# Stepwise substitutions in a minibinder against a NUDIX hydrolase

The target is a NUDIX hydrolase from Herpetosiphon.

Target sequence: MATLRHTRYQVAIMDHDCLLLIRFASATTTFWLLPGGGREPDESENDCLIREAWEELGVRIVVEGLILHQQDQPDQTYQAFKTYRCRIIEGTPQPGYETINPNDPSAGIVEVGWVDLTAPETWPALIVNNLYTFKLLQQLRQSLGYV

Starting minibinder: GPSYPMRRFIKKQLFPVGILKNMLVHNAGEMSDEKYEEVKEQYEALVEEAREIAEDNDGEDLLEELEEITQ

In silico complex, binder last:
């Protein structure tokens, strides 16, 4: 019997045409992804997004609306993904201190960055060569009306 | 078990492991042989790293989640 996996709730913060991403790093690998995670017990979707933005970015947000729901594409961790357009109401995004390995500050969520959704030719090789992130960004461009 | 901040850190490793595994299982045909081997090496190294961190911090439930992802 397959184990049920939860939904990943993802935060899409835009500044003009640029989308906010976080960079995960380990000793051997790194890639960019959307901020997010799974709900804790008794947590609403809205509260999950707010908590994840605080933990990973150190910002307070308001949730504006669902922009992408990937229900038919489970991965090894989550069975569904929900991406919400969000807006920062307080703070400047930077890696949250609780998301870095306390024994190795070069590991964890180590960087915050922006990608221009109008100009995929400007995206760094690290994003373009990562099939997960590249495909997610193209789906978001479609959902947000850039294609 | 691990402290709450360490538990949060360990859990954030599981999704990257899942991403790399998903690429190997579902996107092999979209990669050159060289890229596939690169991703496989990254995946194996990340799994070893995540396992070691969880073991060092009494993360038995997180080890079980990691094993499920890597089957």
């Amino acid at each position: 019997m397959a184990t049920l996996r939860h939904t990943r709730y993802q935060v899409a913060i835009m500044d003009h045409d640029c989308l906010l991403l976080i960079r995960f790093a380990s000793a051997t690998t790194t890639f960019w992804l959307l901020p997010g995670g799974g709900r804790e017990p008794d947590e609403s979707e809205n509260d999950c997004l707010i908590r994840e933005a605080w933990e990973e970015l150190g910002v307070r947000i308001v949730v504006e609306g669902l922009i992408l729901h990937q229900q038919d594409q489970p991965d090894q961790t989550y069975q569904a993904f929900k991406t919400y357009r969000c807006r920062i109401i307080e703070g400047t995004p930077q890696p949250g201190y609780e998301t870095i390995n306390p024994n190795d500050p070069s590991a964890g969520i180590v960087e915050v960055g922006w990608v221009d959704l109008t100009a995929p030719e400007t995206w760094p090789a690290l994003i373009v060569n990562n099939l997960y992130t590249f495909k997610l960004l193209q789906q978001l461009r479609q959902s947000l009306g850039y294609v | 078990g691990p402290s709450y901040p360490m538990r949060r850190f360990i859990k954030k490793q599981l999704f990257p492991v899942g991403i790399l595994k998903n690429m190997l299982v579902h996107n092999a045909g979209e990669m050159s042989d060289e890229k596939y081997e690169e991703v496989k090496e990254q995946y194996e190294a990340l799994v070893e790293e995540a396992r070691e961190i969880a073991e060092d911090n009494d993360g038995e439930d997180l080890l079980e989640e990691l094993e499920e992802i890597t089957q």

Every structure we look at is computed, and every change in binding is a prediction rather than a measurement.

## Step 1: Met6Phe/Ile19Leu

This pair is expected to leave affinity essentially unchanged. On the binder's first helix, Phe6 meets the target's Pro102 as methionine does, and Leu19 keeps isoleucine's place against target Phe31 and Tyr132. Hydrophobic replaces hydrophobic with the same partners, and the starting design remains our baseline.

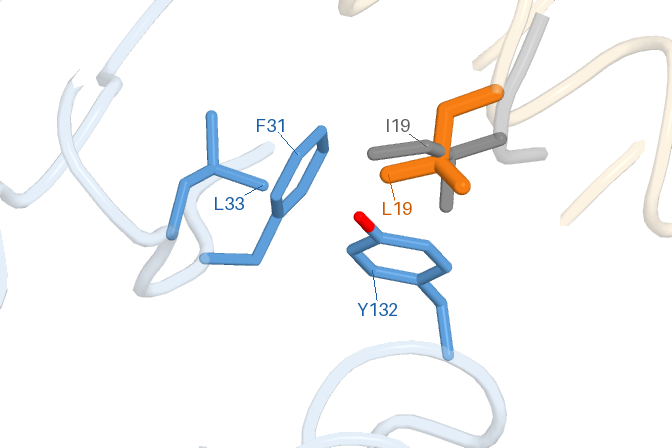
Ile19Leu beside target Phe31, Leu33 and Tyr132, with the old side chain gray, the new one orange and target residues blue. These views use one predicted model apiece and draw its polar contacts as dashes; the discussion ignores those that don't recur across predictions.

## Step 2: Phe9Glu/Glu49Lys

Here we expect sharply reduced affinity. The binder's Phe9 lies against target Ile100, Asn101 and Gly108, while Glu49, on the second helix, hydrogen-bonds to the backbone of target Ala27. Neither replacement finds a lasting partner. Either loss could be responsible, and we keep neither substitution.

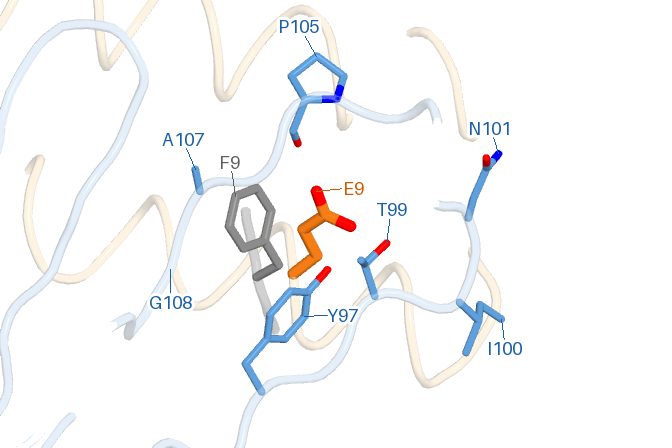
Phe9Glu with target Ile100, Asn101 and Gly108.

## Step 3: Pro5Tyr/Arg8Ala/Leu46Lys

These substitutions are also expected to reduce affinity greatly. Alanine gives up the salt bridges from binder Arg8 to target Glu40, Glu52 and Glu55. Tyr5 reaches target Tyr97 and Lys46 adds target Thr29, but the binder slips in its site. Removing a positive charge from this acidic patch is a plausible cause, and the baseline stands.

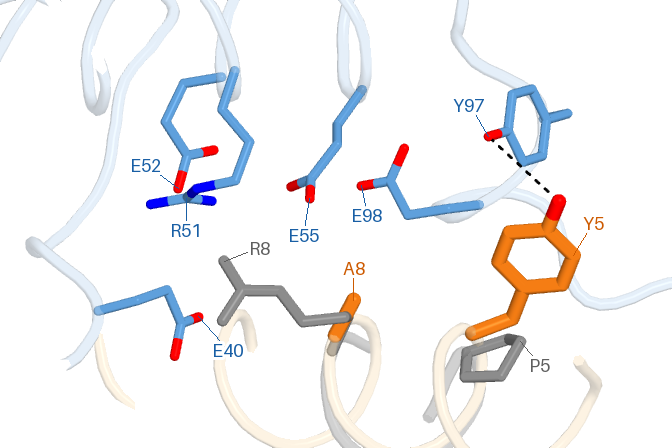
Arg8Ala and Pro5Tyr near target Glu40, Glu52, Glu55 and Tyr97.

## Step 4: Arg8Lys/Met23Tyr/Glu49Arg

A large reduction in affinity is predicted. The binder docks differently, with Lys8 bridging to target Glu55, Tyr23 against target Phe31, and Arg49 leaving the Ala27 backbone for target Asp104. With the whole arrangement altered, we cannot blame any one substitution, and we discard the set.

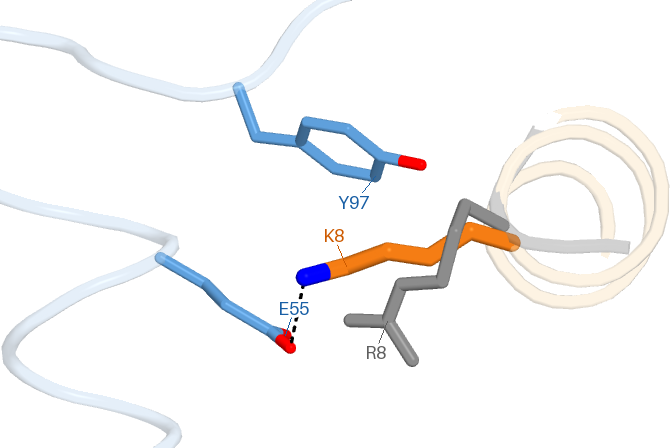
Arg8Lys near target Glu55 and Tyr97, with the old binder superimposed on the new pose.

## Step 5: Arg7Trp/Glu30Ala/Ile69Val

This combination is expected to reduce affinity. Binder position 7 stays clear of the target, and Val69, on the third helix, settles against target Thr77. Ala30, however, cannot make glutamate's salt bridge to target Lys135, which may explain the decline. The baseline stays.

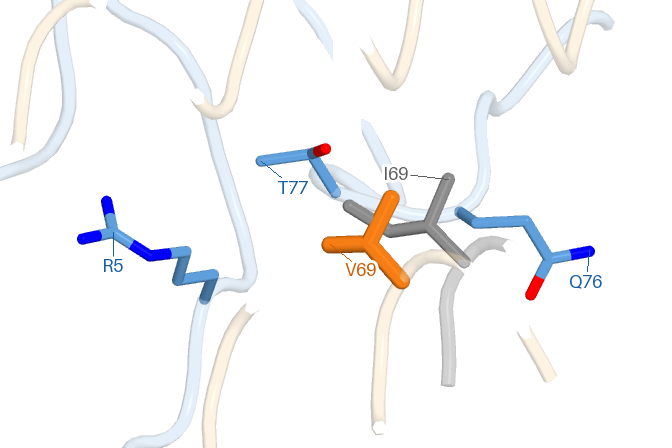
Ile69Val among target Arg5, Gln76 and Thr77.

## Step 6: Tyr4Asp/Asn27Leu

Affinity is expected to hold about level. The binder's Tyr4 only grazes target Glu55, so aspartate has little contact to lose. Leu27 retains asparagine's contact with target Leu131 and extends to Lys135 without evident benefit. We carry neither forward.

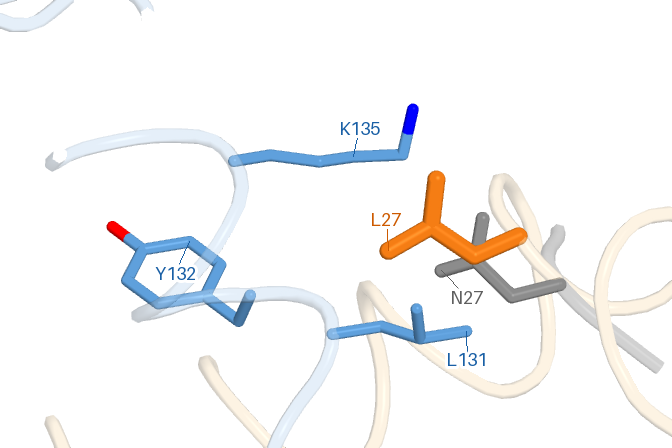
Asn27Leu beside target Leu131, Tyr132 and Lys135.

## Step 7: Arg7Glu/Phe15Trp/Leu46Val

Again, no appreciable change in affinity is predicted. Binder Phe15 sits among target Arg8, Leu33, Tyr78, Phe81 and Tyr132. Tryptophan keeps Leu33 but turns toward Ile22, Phe24, Glu56 and Ile109, perhaps an even exchange. Val46 trades target Phe24 for Thr29, and Glu7 makes no lasting contact. The baseline is unchanged.

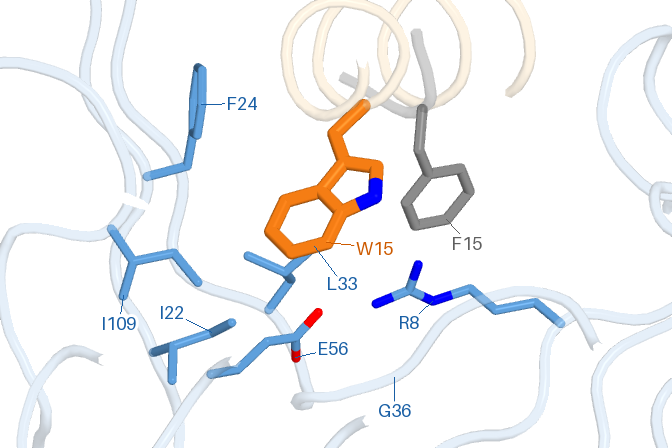
Phe15Trp with target Arg8, Ile22, Phe24, Leu33, Glu56 and Ile109.

## Step 8: Arg8Lys/Lys12Met

This pair is expected to enhance affinity. Until now, binder Arg8 and Lys12 have both paired with target Glu52 and Glu55. Lys8 now serves those glutamates and Glu56, while Met12 rests against target Thr99 and Ile109.

One reading is that a single lysine suffices there, freeing position 12 for hydrophobic contact. Arg8Lys also appears in step 4, so its company evidently matters. This design becomes the baseline.

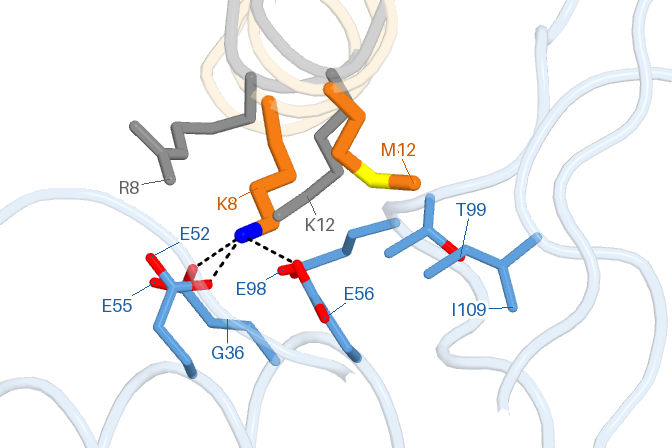
Arg8Lys and Lys12Met with target Glu52, Glu55, Glu56, Thr99 and Ile109.

## Step 9: Tyr4Arg/Leu20Arg/Leu46Ala

We expect reduced affinity from this set. Binder Arg4 replaces a hydrogen bond to target Glu55 with salt bridges to Glu40 and Glu55, though it sits near the target's Arg51. Arg20 hydrogen-bonds to target Thr29, and Ala46 remains marginal. Meanwhile, binder Pro16 loses target Phe24 and Ile19 loses Phe31, which may outweigh the polar gains. We keep the baseline.

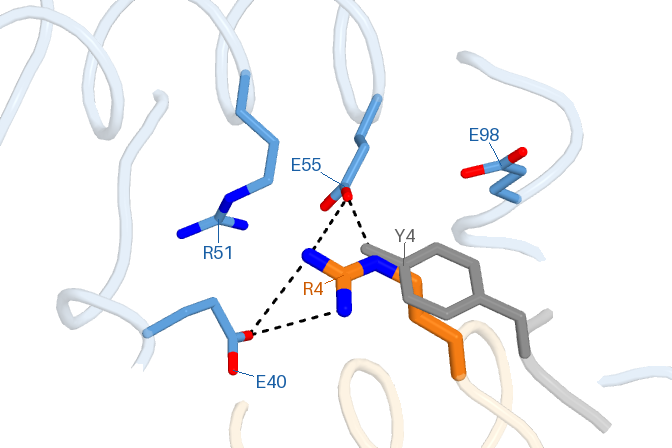
Tyr4Arg near target Glu40, Arg51 and Glu55.

## Step 10: Phe9Tyr/Met23Ala/Glu49His

Affinity is expected to fall steeply. Binder Tyr9 retains the target's Asn101, Ala107 and Gly108 and adds Phe24. But Ala23 largely surrenders methionine's contacts with target Leu131 and Tyr132, His49 loses the bond to the Ala27 backbone, and the binder moves. None of these is kept.

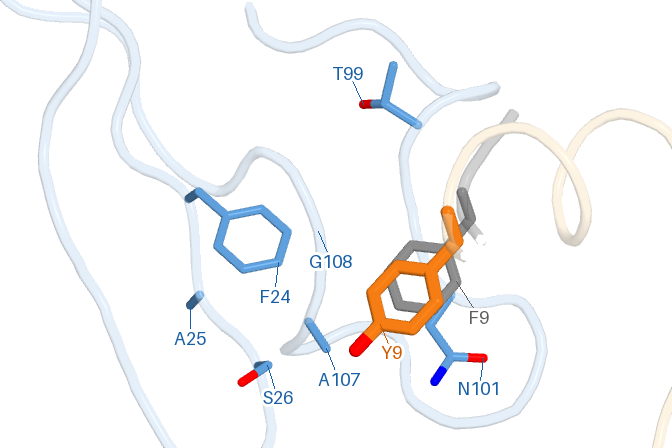
Phe9Tyr among target Phe24, Asn101, Ala107 and Gly108.

## Step 11: Gln13Leu/Glu49His

These substitutions are expected to make little difference to affinity. Binder Leu13 touches target Phe24 just as glutamine does, and His49 again lacks the backbone hydrogen bond. That bond therefore seems dispensable here, which points toward Phe9Tyr or Met23Ala as the trouble in step 10. The baseline remains.

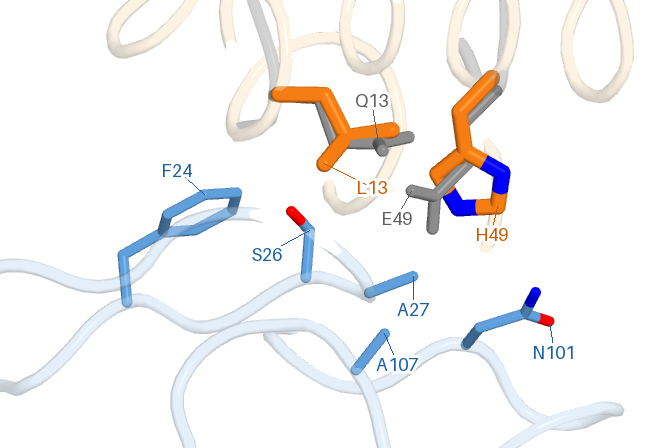
Glu49His and Gln13Leu near target Phe24, Ser26 and Ala27.

## Step 12: Phe9Leu/Lys35Met/Glu49Met

The prediction is a severe reduction in affinity. Binder Leu9 holds on to target Ala107 but lets go of Asn101 and Gly108. Met49 exchanges the backbone bond for contact with target Ser26 and Ser106, and Met35 loses a faint contact with target Asn129. Leucine may cover this loop less well than a flat ring does. We drop the set.

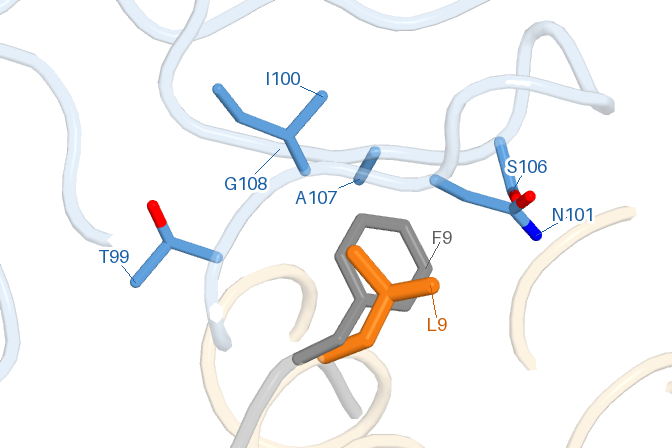
Phe9Leu beside target Asn101, Ala107 and Gly108.

## Step 13: Phe9Val/Gln42Tyr

This pair, too, is expected to reduce affinity substantially. Binder Val9 touches target Phe24 and leaves the Asn101 loop altogether. Tyr42 gains a hydrogen bond to target Thr29, but Pro16 and Ile19 lose their contacts with target Phe24 and Phe31, respectively. Suspicion again falls on the missing phenylalanine, and the baseline holds.

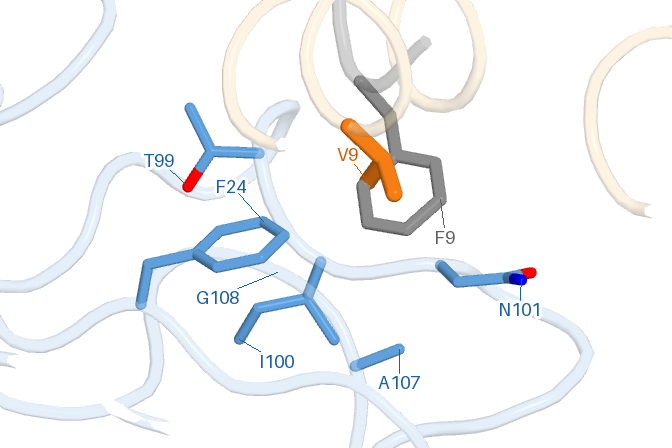
Phe9Val with target Phe24, Asn101, Ala107 and Gly108.

## Step 14: Met12Leu/Glu65Arg

Expected affinity stays about where it is. Binder Leu12 meets the same target residues as methionine, Thr99 and Ile109, suggesting that either hydrophobic side chain will serve. Position 65, on the third helix, only brushes the target with either charge. Neither substitution is retained.

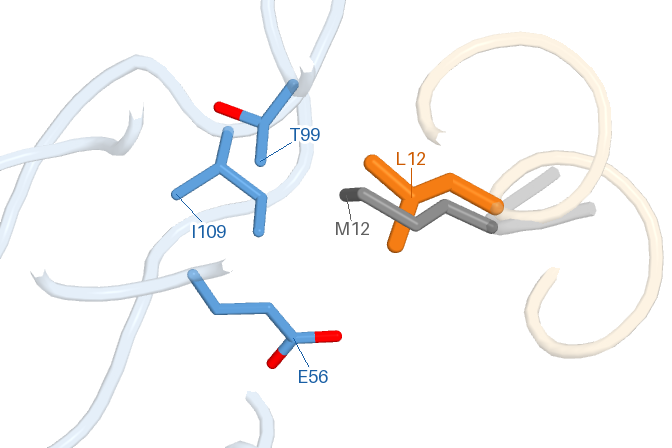
Met12Leu near target Glu56, Thr99 and Ile109.

## Step 15: Gln42Lys/Ala45Gln

Together, these are expected to reduce affinity markedly. Locally little changes: binder position 42 still skims target Thr29, and position 45 still rests on Thr28. Elsewhere, Ile19 loses target Phe31 and Met23 loses Tyr132. The contacts do not really account for so large a drop, and we stay with the baseline.

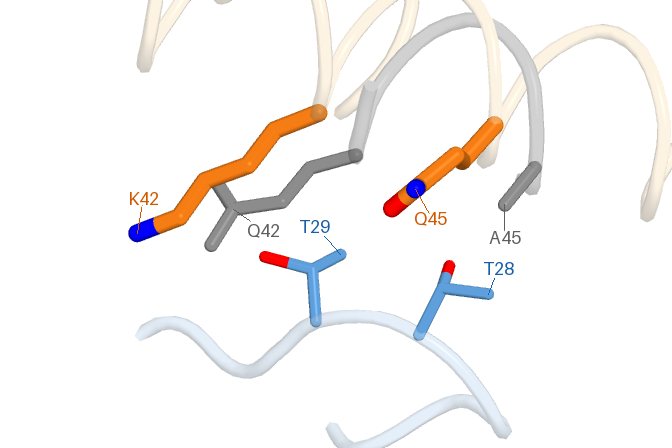
Ala45Gln and Gln42Lys beside target Thr28 and Thr29.

## Step 16: Tyr4Arg/Phe15Leu/Pro16Ile

This set is expected to enhance affinity greatly. Binder Arg4 bridges to target Glu40 and Glu55. Leu15 keeps the target's Arg8, Tyr78 and Phe81, while Met12 moves from Thr99 and Ile109 to Leu33, which Phe15 has vacated. Ile16, like proline, lies against target Phe24 and Phe31.

Replacing proline restores a backbone NH and may steady the helix. Arg4 makes the same bridges in step 9, so they alone do not ensure a gain, and we cannot divide the credit. All three substitutions enter the baseline.

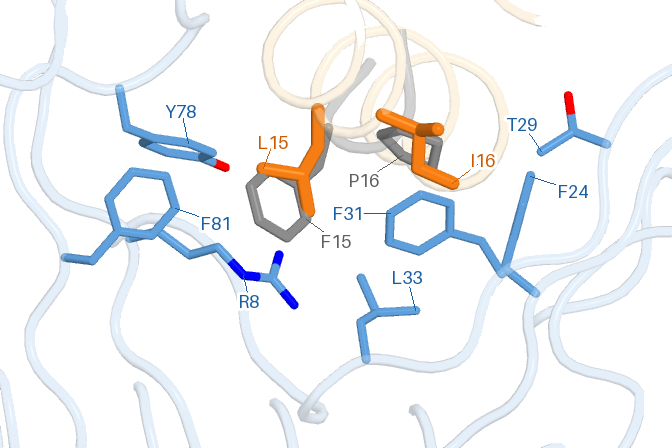
Phe15Leu and Pro16Ile among target Arg8, Phe24, Phe31, Leu33, Tyr78 and Phe81.

## Step 17: Phe9Trp/Glu30Tyr/Glu49Gln

Here a large loss of affinity is expected. Binder Trp9 keeps phenylalanine's partners and adds target Ser26, but Tyr30 forfeits the salt bridge to target Lys135. In this baseline, Glu49 hydrogen-bonds to target Ser26 and Thr28 and to the backbone of Ala27 and Thr28, and glutamine loses that network. Any of the three could contribute, and none is kept.

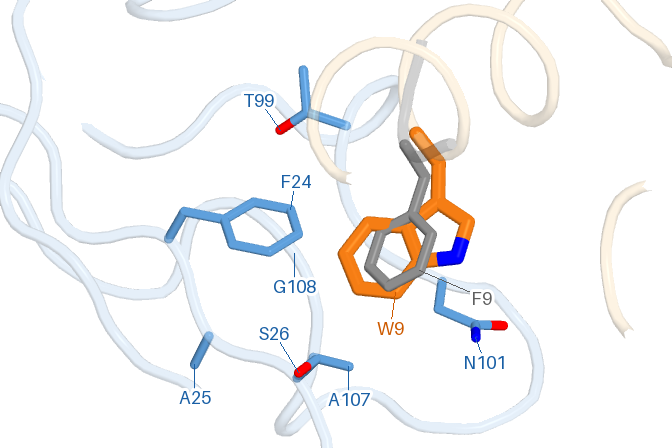
Phe9Trp with target Phe24, Ser26, Asn101, Ala107 and Gly108.

## Step 18: Lys11Arg/Lys35Gln

This pair is expected to have no clear effect on affinity. Binder Arg11 loses lysine's glancing contact with target Tyr78, and Gln35 gives up a hydrogen bond to the backbone of target Asn129. Both contacts appear peripheral, and the baseline stays.

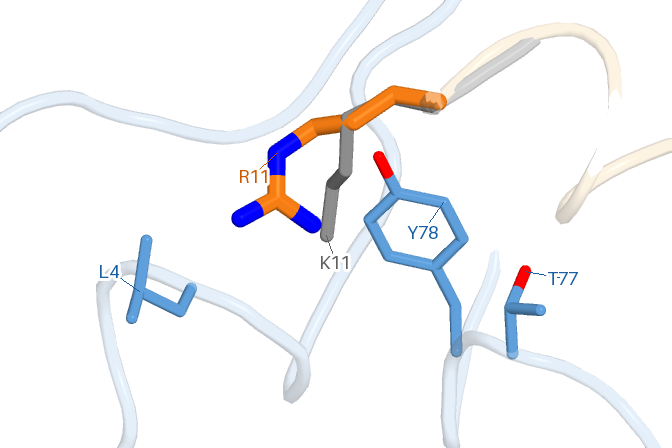
Lys11Arg near target Leu4, Thr77 and Tyr78.

## The resulting design

The best design comes from step 16 and carries Tyr4Arg/Arg8Lys/Lys12Met/Phe15Leu/Pro16Ile. Its interface is modelled with confidence, and its predicted affinity is far higher than that of the starting design.

Final sequence: GPSRPMRKFIKMQLLIVGILKNMLVHNAGEMSDEKYEEVKEQYEALVEEAREIAEDNDGEDLLEELEEITQ

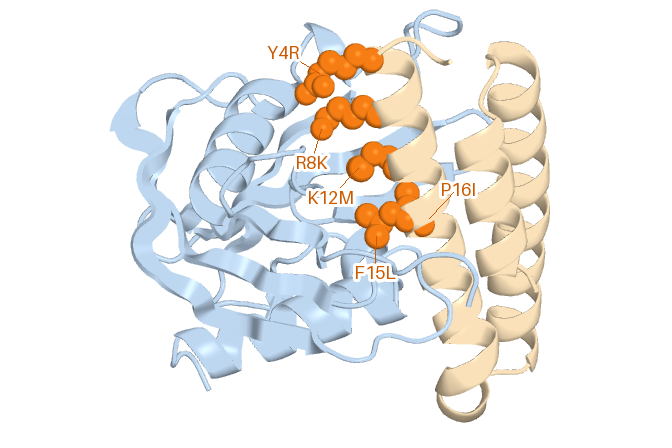
The final complex, with the target pale blue, the binder pale orange and side chains that differ from the start as orange spheres.

## What this target wants

The predictions favor a first helix that combines positive charge with a hydrophobic face. In the best design, binder Arg4 and Lys8 address the target's Glu40, Glu52, Glu55 and Glu56. Met12, Leu15, Ile16 and Ile19 then cover the target surface formed by Phe24, Phe31, Leu33, Tyr78, Phe81 and Tyr132. Positions 12, 15 and 19 appear to accept some variety in hydrophobic side chains.

Position 9 seems stricter, favoring phenylalanine against the target's Asn101 loop. Every replacement comes with a large predicted loss, although always alongside other substitutions.

Around the edges, the models favor keeping binder Met23 against target Leu131 and Glu30 paired with Lys135. Glu49 hydrogen-bonds to the target from Ser26 to Thr28, though an earlier baseline tolerates histidine there.

The predictions caution against removing the charge at binder position 8 or changing Gln42 and Ala45 together. They also disfavor gaining polar contacts at the edge while loosening the hydrophobic contacts with the target's Phe24 and Phe31.